# A minibinder against a Lacticaseibacillus DUF2969 protein

The starting design is a helical minibinder of 93 residues, set against a DUF2969 domain-containing protein from Lacticaseibacillus. Every structure and binding outcome here is computed, not measured.

Target: MSKEQKVKLTMADEQRGGQTVSVLNMGRQELGYIRTDGDRFVAVVSGSEETDRFKTEDDAVSFLIATFHLHQH

Starting design: DEEEEEGESDIERLLWERAELYQREFDESDDDDERDQLAILAIAFFMILVLKGKNREAAERLKELAEKVAKSDNYSEILRRLVESVRRKLENQ

Co-folded model of the target and the binder:
Amino acid sequence: MSKEQKVKLTMADEQRGGQTVSVLNMGRQELGYIRTDGDRFVAVVSGSEETDRFKTEDDAVSFLIATFHLHQH
Amino acid sequence: DEEEEEGESDIERLLWERAELYQREFDESDDDDERDQLAILAIAFFMILVLKGKNREAAERLKELAEKVAKSDNYSEILRRLVESVRRKLENQ
Repeated sequence: MSKEQKVKLTMADEQRGGQTVSVLNMGRQELGYIRTDGDRFVAVVSGSEETDRFKTEDDAVSFLIATFHLHQH
Repeated sequence: DEEEEEGESDIERLLWERAELYQREFDESDDDDERDQLAILAIAFFMILVLKGKNREAAERLKELAEKVAKSDNYSEILRRLVESVRRKLENQ
């Protein structure tokens, strides 16, 4: 548990493998990224390479945040 | 001795315990930046319970968090987006 979670969550677009993806960061820590696949959003969690598909980008963001923190000790 | 149901229950319980911890810390914090991050975490964990498991209690917690956050003007873009997402899901209920 972090005593003070003062590091801001941010999201910015980056080029990866010839595709624009939205990368979610907490300070310098990447939590994961989101790519589009047709009308769906695919979330890829850092460290675990866990993925899932969502109807909205905001659902994908929630998945990245929760899944990344769930995998921490 | 049916372990399959316990395995799914264990994951759901872990998600719930983490969500409640973050919600409690949000309620107890007097630091706007800390509250912002704790609300984001609480909402994200409760949202997974809703998306993966049809958890009505988690949906009620999301509503409570969204209402508390809506009382303040000083929250991040990501928190604002998550709260708006919660509101949309509740309207479709």

Residues belong to the binder unless marked as the target's. Binder helix 2 lays Ile40, Leu41, Ala44, Phe45, Met47, Ile48 and Leu51 along the target helix that carries Asp59 to Leu70. From helix 1, Leu15 meets target Leu70 and Arg18 hydrogen-bonds to the backbone of target His69. From helix 4, Ile78 rests on a target strand, while Arg81 and Lys89 pair with the acidic patch of target Glu57, Asp58 and Asp59.

## Helix 2 and the target helix

The predicted effect of p.Phe45Ala/p.Ile78Leu on binding is unfavorable. The Phe45 ring covers target Ala66, His69 and Leu70, whereas alanine only grazes Ala66. Leu78 keeps target Leu9 but loses target Thr10. Reduced packing is the likely cost, and the starting design remains the current lead.

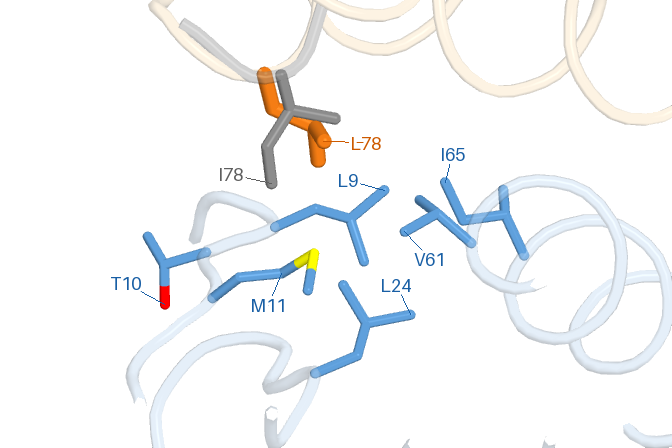
Substitution p.Ile78Leu near target Leu9 and Thr10, with the old side chain gray, the new one orange and target residues blue. Throughout, dashed lines are the polar contacts of just the one model drawn; some don't hold up in repeat predictions, and the text doesn't count them.

Once p.Ile48Met/p.Glu60Ile is made, the modelled interaction is strengthened. Ile48 lies against target Phe63, and the longer, unbranched methionine lies against both target Ser62 and Phe63, perhaps fitting this surface more easily. Position 60 makes no lasting contact in either form, though an indirect contribution is possible. Both substitutions pass into the current lead.

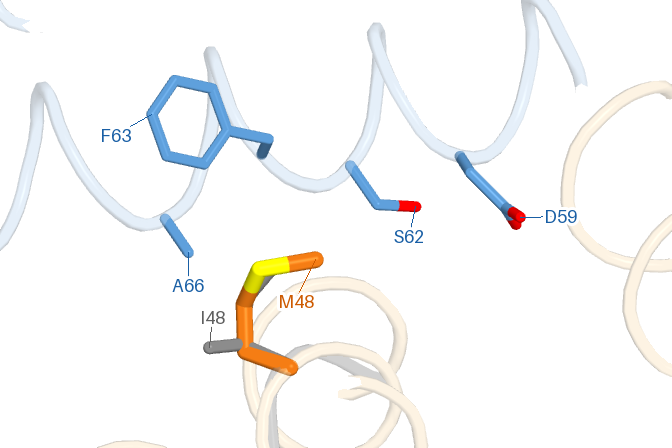
Substitution p.Ile48Met beside target Ser62 and Phe63.

For predicted binding, p.Arg18Lys/p.Met48Phe/p.Lys89Arg is strongly detrimental. Lys18 loses the hydrogen bond to target His69, while Arg89 preserves the salt bridge to target Asp59. Phe48 stays on target Phe63 but trades target Ser62 for Ala66. A rigid ring may fit here less well than methionine, although its effect is not isolated.

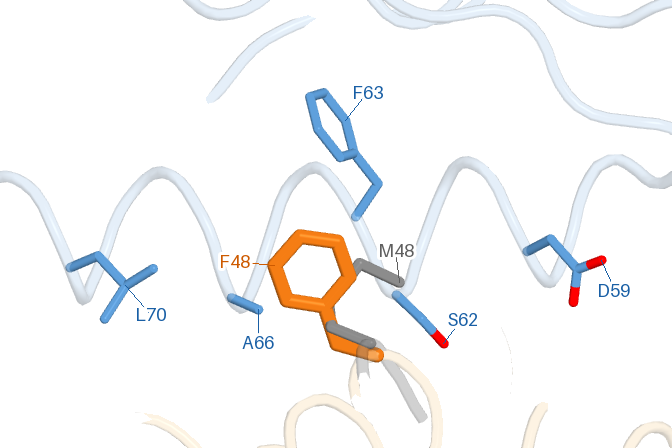
Substitution p.Met48Phe among target Ser62, Phe63 and Ala66.

In the model, p.Asp33Gly/p.Ala44Ser/p.Phe45Lys renders the binder much less sticky toward the target. Gly33 removes a like charge near target Glu4, and Ser44 adds target Ala66 to alanine's contacts, but Lys45 gives up the ring's packing against target His69 and Leu70. The binder shifts, and Arg18 loses its hydrogen bond. Placing polar groups in a largely nonpolar contact probably contributes.

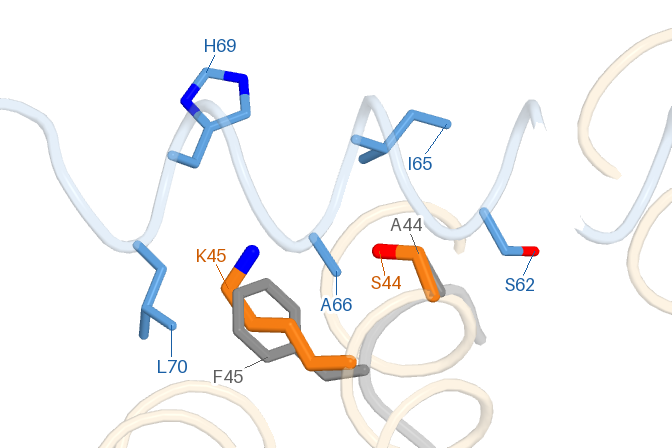
Substitutions p.Ala44Ser/p.Phe45Lys facing target Ser62, Ala66, His69 and Leu70.

## Helix 1 and the rim around target Leu70

Carrying p.Asp1Asn/p.Ile11Arg/p.Ser72Gly, the binder is predicted to interact more strongly than the current lead. Ile11 has no stable partner, but arginine forms a salt bridge with target Glu50 and leans on target Leu70. Its long chain and charged tip suit these mixed neighbors and plausibly explain the gain, since loop positions 1 and 72 stay off the target. All three substitutions are carried forward.

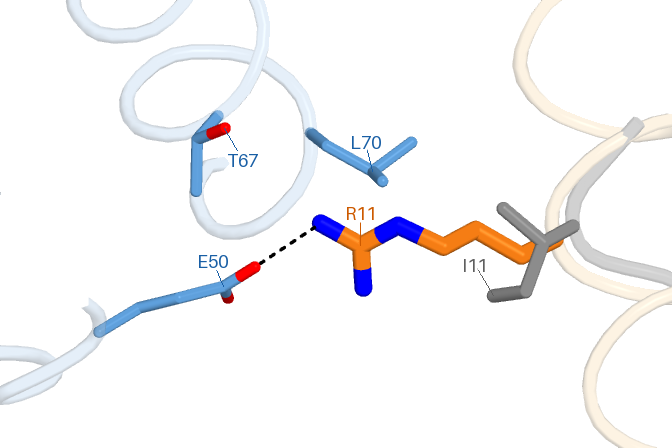
Substitution p.Ile11Arg near target Glu50, Thr67 and Leu70.

The computed effect of p.Glu4Asp/p.Glu5Ala/p.Arg18Lys on binding is essentially null. Positions 4 and 5 do not engage the target before or after. Lys18 drops the hydrogen bond to target His69 and merely brushes target Leu70, against which Leu14 now settles. That bond therefore seems dispensable, or is offset by the new packing. The current lead is kept.

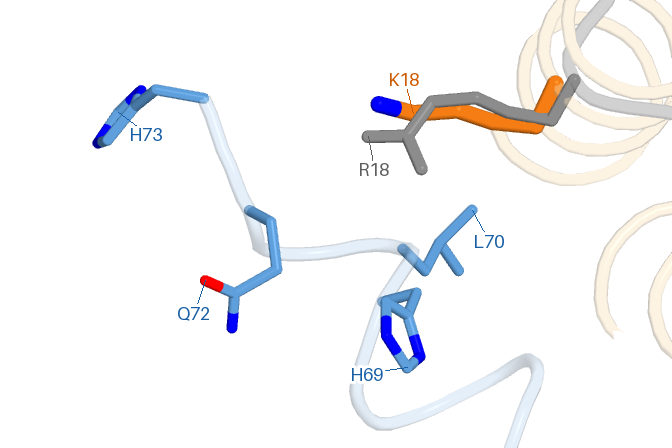
Substitution p.Arg18Lys near target His69, Leu70 and His73.

## The hydrophobic face and the target strand

With p.Tyr22Phe/p.Asp33Glu/p.Met48Ile in place, the predicted interaction is undermined. Phe22 loses tyrosine's faint contact with target His69, and Glu33 meets target Lys6 as aspartate does. Ile48 here reaches both target Ser62 and Phe63, just like methionine, so the contacts do not clearly explain the decline.

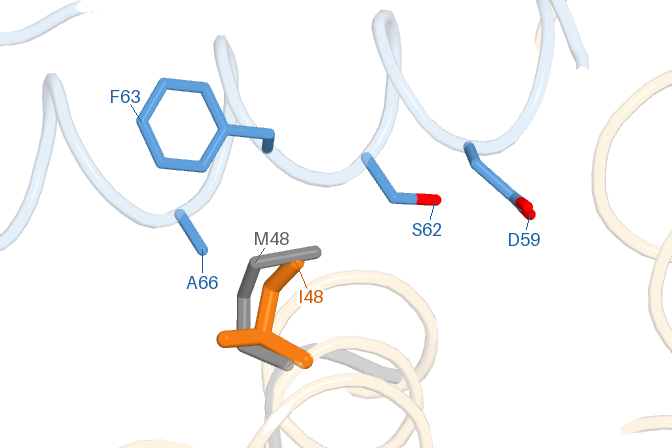
Substitution p.Met48Ile beside target Ser62 and Phe63.

For modelled binding, p.Tyr22Phe/p.Ile78Leu is detrimental. The light touch on target His69 again disappears, and Leu78 contacts target Leu9 and Met11 instead of Leu9 and Thr10. Elsewhere, Ile40 comes off target Ile65 and Leu51 off target Phe54. Moving the side-chain branch at position 78 may disturb the wider fit, though Phe22 could share responsibility.

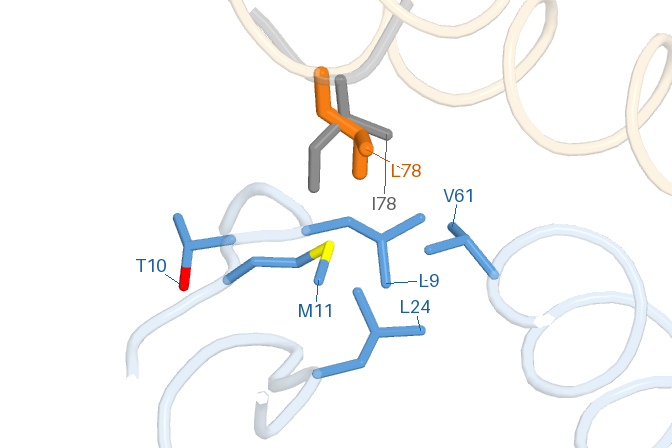
Substitution p.Ile78Leu alongside target Leu9, Thr10 and Met11.

## The charged borders and adjoining packing

The mutant p.Ile40His/p.Lys52Gln/p.Arg81Gln is expected to be less sticky toward the target. His40 retains target Leu9 but loses target Ile65. Gln52 forfeits the salt bridge that Lys52 makes to target Asp52 in the current lead, and Gln81 forfeits those to target Glu57 and Asp58. Neutral amides cannot balance these acids, so both charge pairing and packing probably suffer.

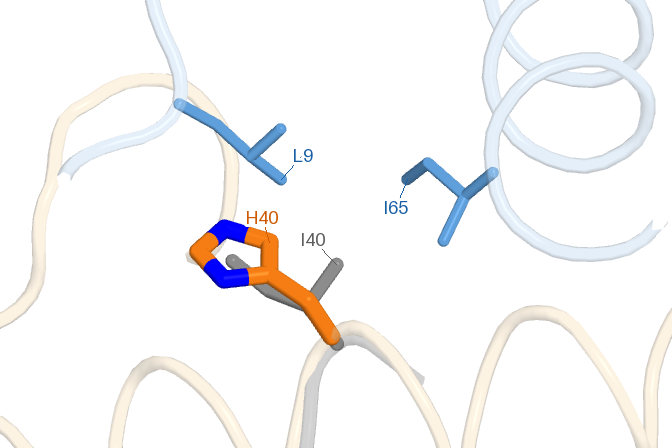
Substitution p.Ile40His near target Leu9 and Ile65.

Carrying p.Arg11Glu/p.Phe45Ala/p.Leu51Ile, the binder forms a weaker predicted interaction than the current lead. Glu11 still rests on target Leu70 but puts a negative charge beside target Glu50. Ala45 sheds nearly all the ring's contacts, and Ile51 keeps target Asp59 while losing target Phe54. Any of these changes could contribute.

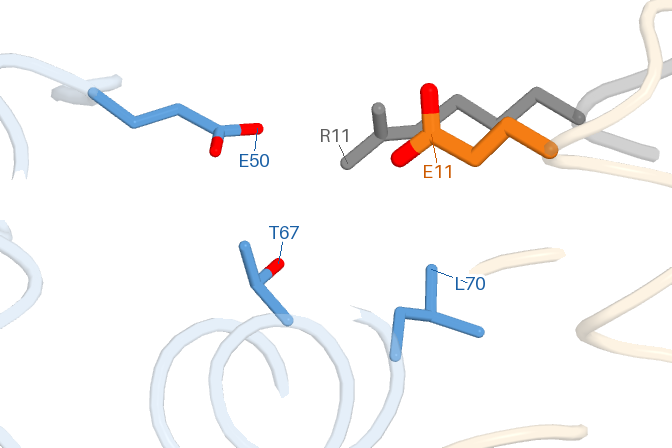
Substitution p.Arg11Glu near target Glu50 and Leu70.

The predicted effect of p.Arg11Gln/p.Arg18Ala/p.Lys89Ser on binding is highly unfavorable. None of the new side chains holds on to the target. The salt bridges to target Glu50 and Asp59 vanish, along with Arg11's packing and Arg18's hydrogen bond. Removing so much positive charge opposite an acidic surface is a likely cause.

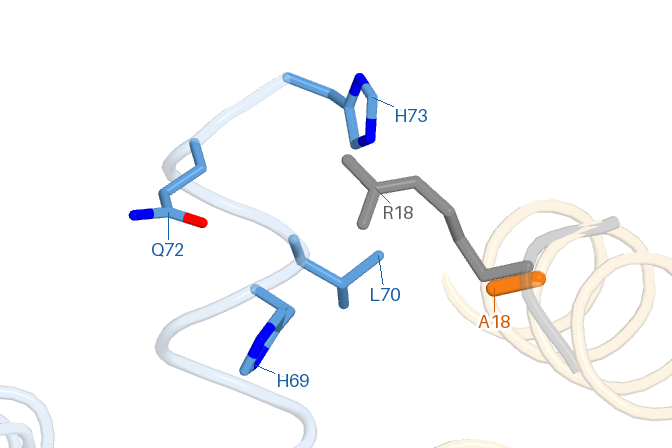
Substitution p.Arg18Ala near target His69, Leu70 and Gln72.

Once p.Met48Ile/p.Ile78Leu is made, the computed interaction is weakened. Ile48 keeps methionine's partners, target Ser62 and Phe63, while Leu78 keeps target Leu9 and lets go of target Thr10. Each Leu78 mutant so far loses Thr10, which suggests that isoleucine fits the strand better, but none tests the substitution alone.

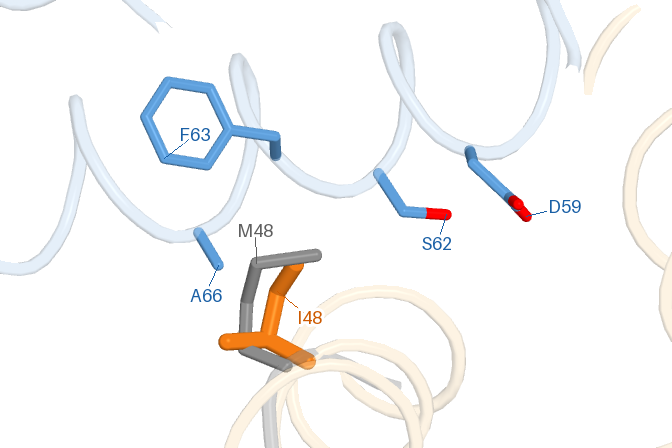
Substitution p.Met48Ile among target Asp59, Ser62, Phe63 and Ala66.

For predicted binding, p.Arg11Trp/p.Leu51Tyr is severely detrimental. Trp11 loses both target Glu50 and Leu70. Tyr51 stays against target Phe54 and hydrogen-bonds to the backbone of target Arg53, but leaves target Asp59. Gln37 picks up target Lys8 and Leu9 as Ile40 loses target Ile65. The new contacts apparently cannot repay the missing salt bridge and altered packing.

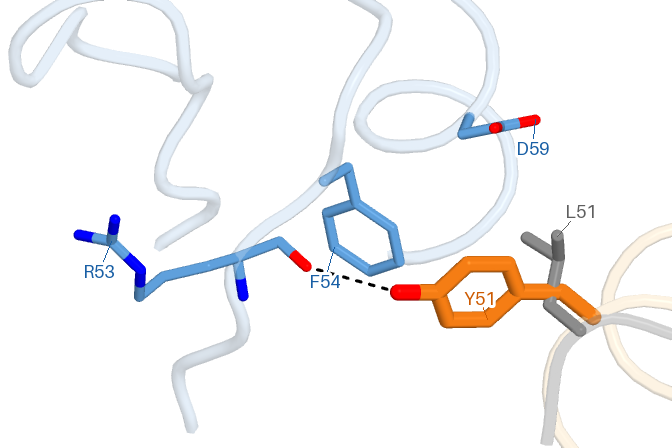
Substitution p.Leu51Tyr beside target Arg53, Phe54 and Asp59.

## The center of the interface and its flanks

In the model, p.Ala44Gln/p.Ser85Arg makes the binder far less sticky toward the target. Gln44 adds a hydrogen bond to target Ser62, and Arg85 adds a salt bridge to target Asp58. However, Ile40, Leu51 and Ile78 lose target Ile65, Phe54 and Thr10, respectively. A larger residue at position 44 may prop the helices apart, costing more than the polar contacts return.

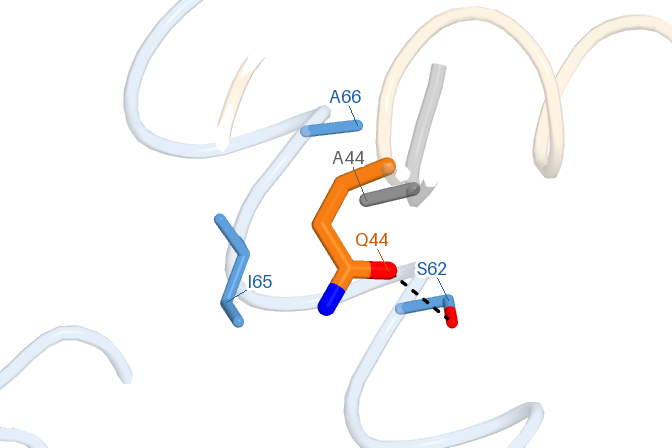
Substitution p.Ala44Gln facing target Ser62, Ile65 and Ala66.

Carrying p.Phe45Ala/p.Arg81Pro, the binder is predicted to hold the target more weakly than the current lead. Ala45 scarcely reaches target Ala66, and Pro81 abandons target Glu57 and Asp58. Proline also lacks the backbone NH used in helical hydrogen bonding and may distort helix 4. The binder repositions, with Ala44 leaving target Ser62 and Leu51 leaving target Phe54.

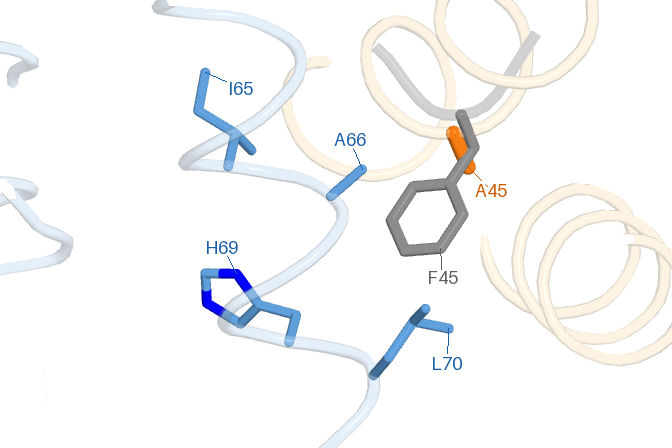
Substitution p.Phe45Ala opposite target Ala66, His69 and Leu70.

The computed effect of p.Leu15Arg/p.Tyr22His/p.Ala44Leu on binding is very unfavorable. The binder cannot be placed reliably, so its new contacts are unknown. In the current lead, Leu15 and Tyr22 only skim the target, whereas Ala44 sits against target Ser62 and Ile65. Crowding by Leu44 is a plausible but unconfirmed explanation.

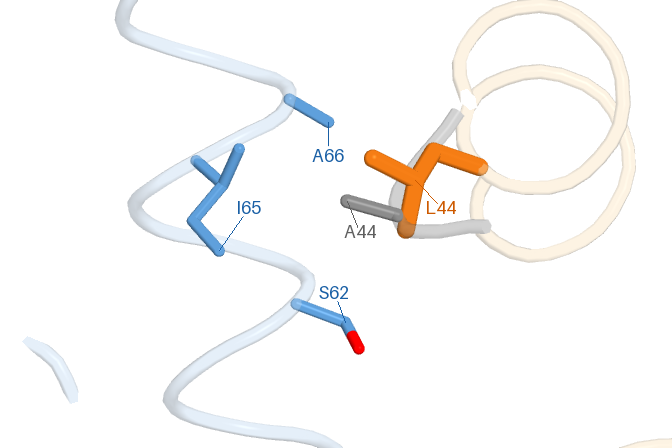
Substitution p.Ala44Leu with target Ser62, Ile65 and Ala66.

Once p.Arg18Lys/p.Phe45Gly/p.Met48Ile is made, the modelled interaction is undermined. Lys18 exchanges the hydrogen bond for packing against target Leu70, and Ile48 retains methionine's partners. Gly45 has no side chain to cover target His69 and Leu70, and glycine tends to loosen helices. Since Lys18 is tolerated in an earlier mutant, suspicion falls on positions 45 and 48.

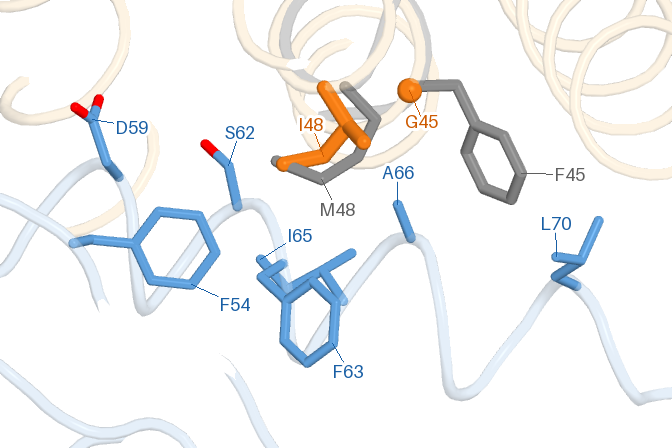
Substitutions p.Phe45Gly/p.Met48Ile along target Ser62, Phe63, Ala66 and Leu70.

For predicted binding, p.Arg18Gln/p.Leu51Thr is detrimental. Gln18 loses the bond to target His69 and only grazes target Leu70. Threonine, shorter and more polar than leucine, loses target Phe54 and hardly reaches target Asp59. As the Arg18 bond appears dispensable, lost packing at position 51 may matter more, although Gln18 also removes a positive charge.

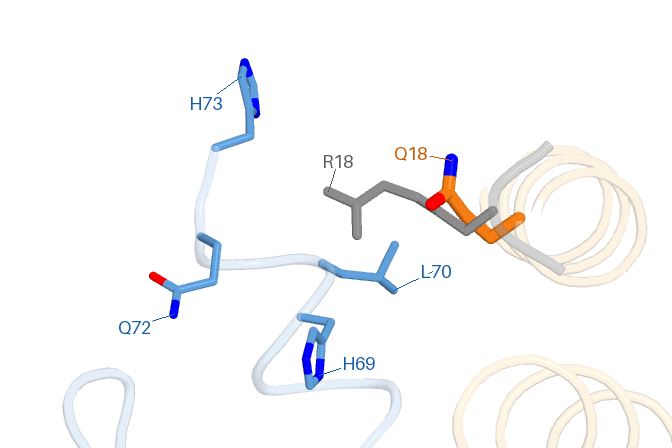
Substitution p.Arg18Gln near target His69 and Leu70.

The mutant p.Arg11Glu/p.Leu14Arg/p.Leu82Glu is expected to be much less sticky toward the target. Glu11 breaks the salt bridge to target Glu50, while Arg14, like leucine, only brushes target Leu70. Leu82 lightly contacts target Asp58, Val61, Ser62 and Ile65; glutamate there hydrogen-bonds to target Ser62 but sits close to the like charge of target Asp58. Lys52 also loses target Asp52. Poor charge matching probably drives the decline.

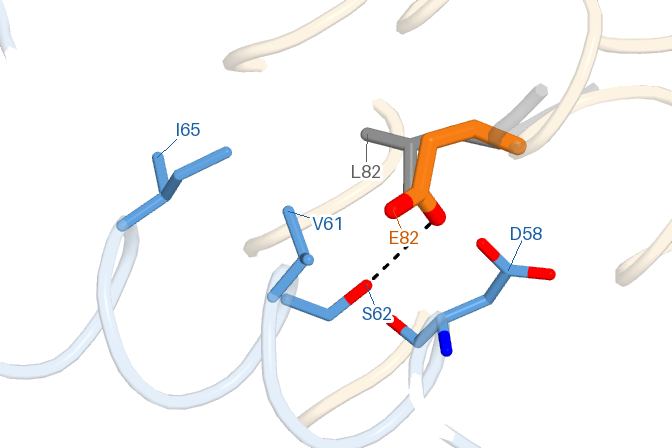
Substitution p.Leu82Glu among target Asp58, Val61, Ser62 and Ile65.

## The whole interface

The best design overall carries p.Asp1Asn/p.Ile11Arg/p.Ile48Met/p.Glu60Ile/p.Ser72Gly. It is predicted to bind better than the starting design, with a confidently modelled interface.

Final design: NEEEEEGESDRERLLWERAELYQREFDESDDDDERDQLAILAIAFFMMLVLKGKNREAAIRLKELAEKVAKGDNYSEILRRLVESVRRKLENQ

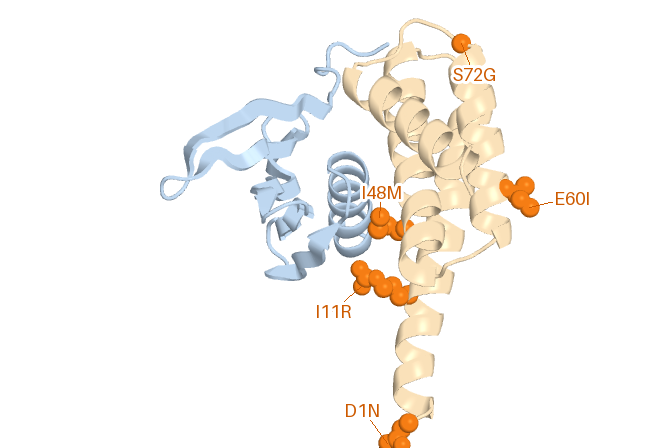
The final complex, with the target pale blue, the binder pale orange and side chains that differ from the start as orange spheres.

The predictions favor a closely fitted nonpolar face on helix 2: isoleucine at 40, a small alanine at 44, an aromatic ring at 45, flexible methionine at 48 and leucine at 51, supported by Leu41, Met47 and, on the target strand, Ile78 from helix 4. Around that face they favor long, positive side chains, with Arg11 at target Glu50, Lys52 at target Asp52, Arg81 at target Glu57 and Asp58, and Lys89 at target Asp59. Position 18 appears to accept lysine as well as arginine.

Because every mutant combines substitutions, these preferences are inferences. With that limit, the predictions argue against enlarging Ala44, removing the Phe45 ring, reshaping the side chains at 48, 51 or 78, neutralizing the basic border, or placing acids at 11 and 82. They also disfavor extra polar contacts that come at the expense of the central packing.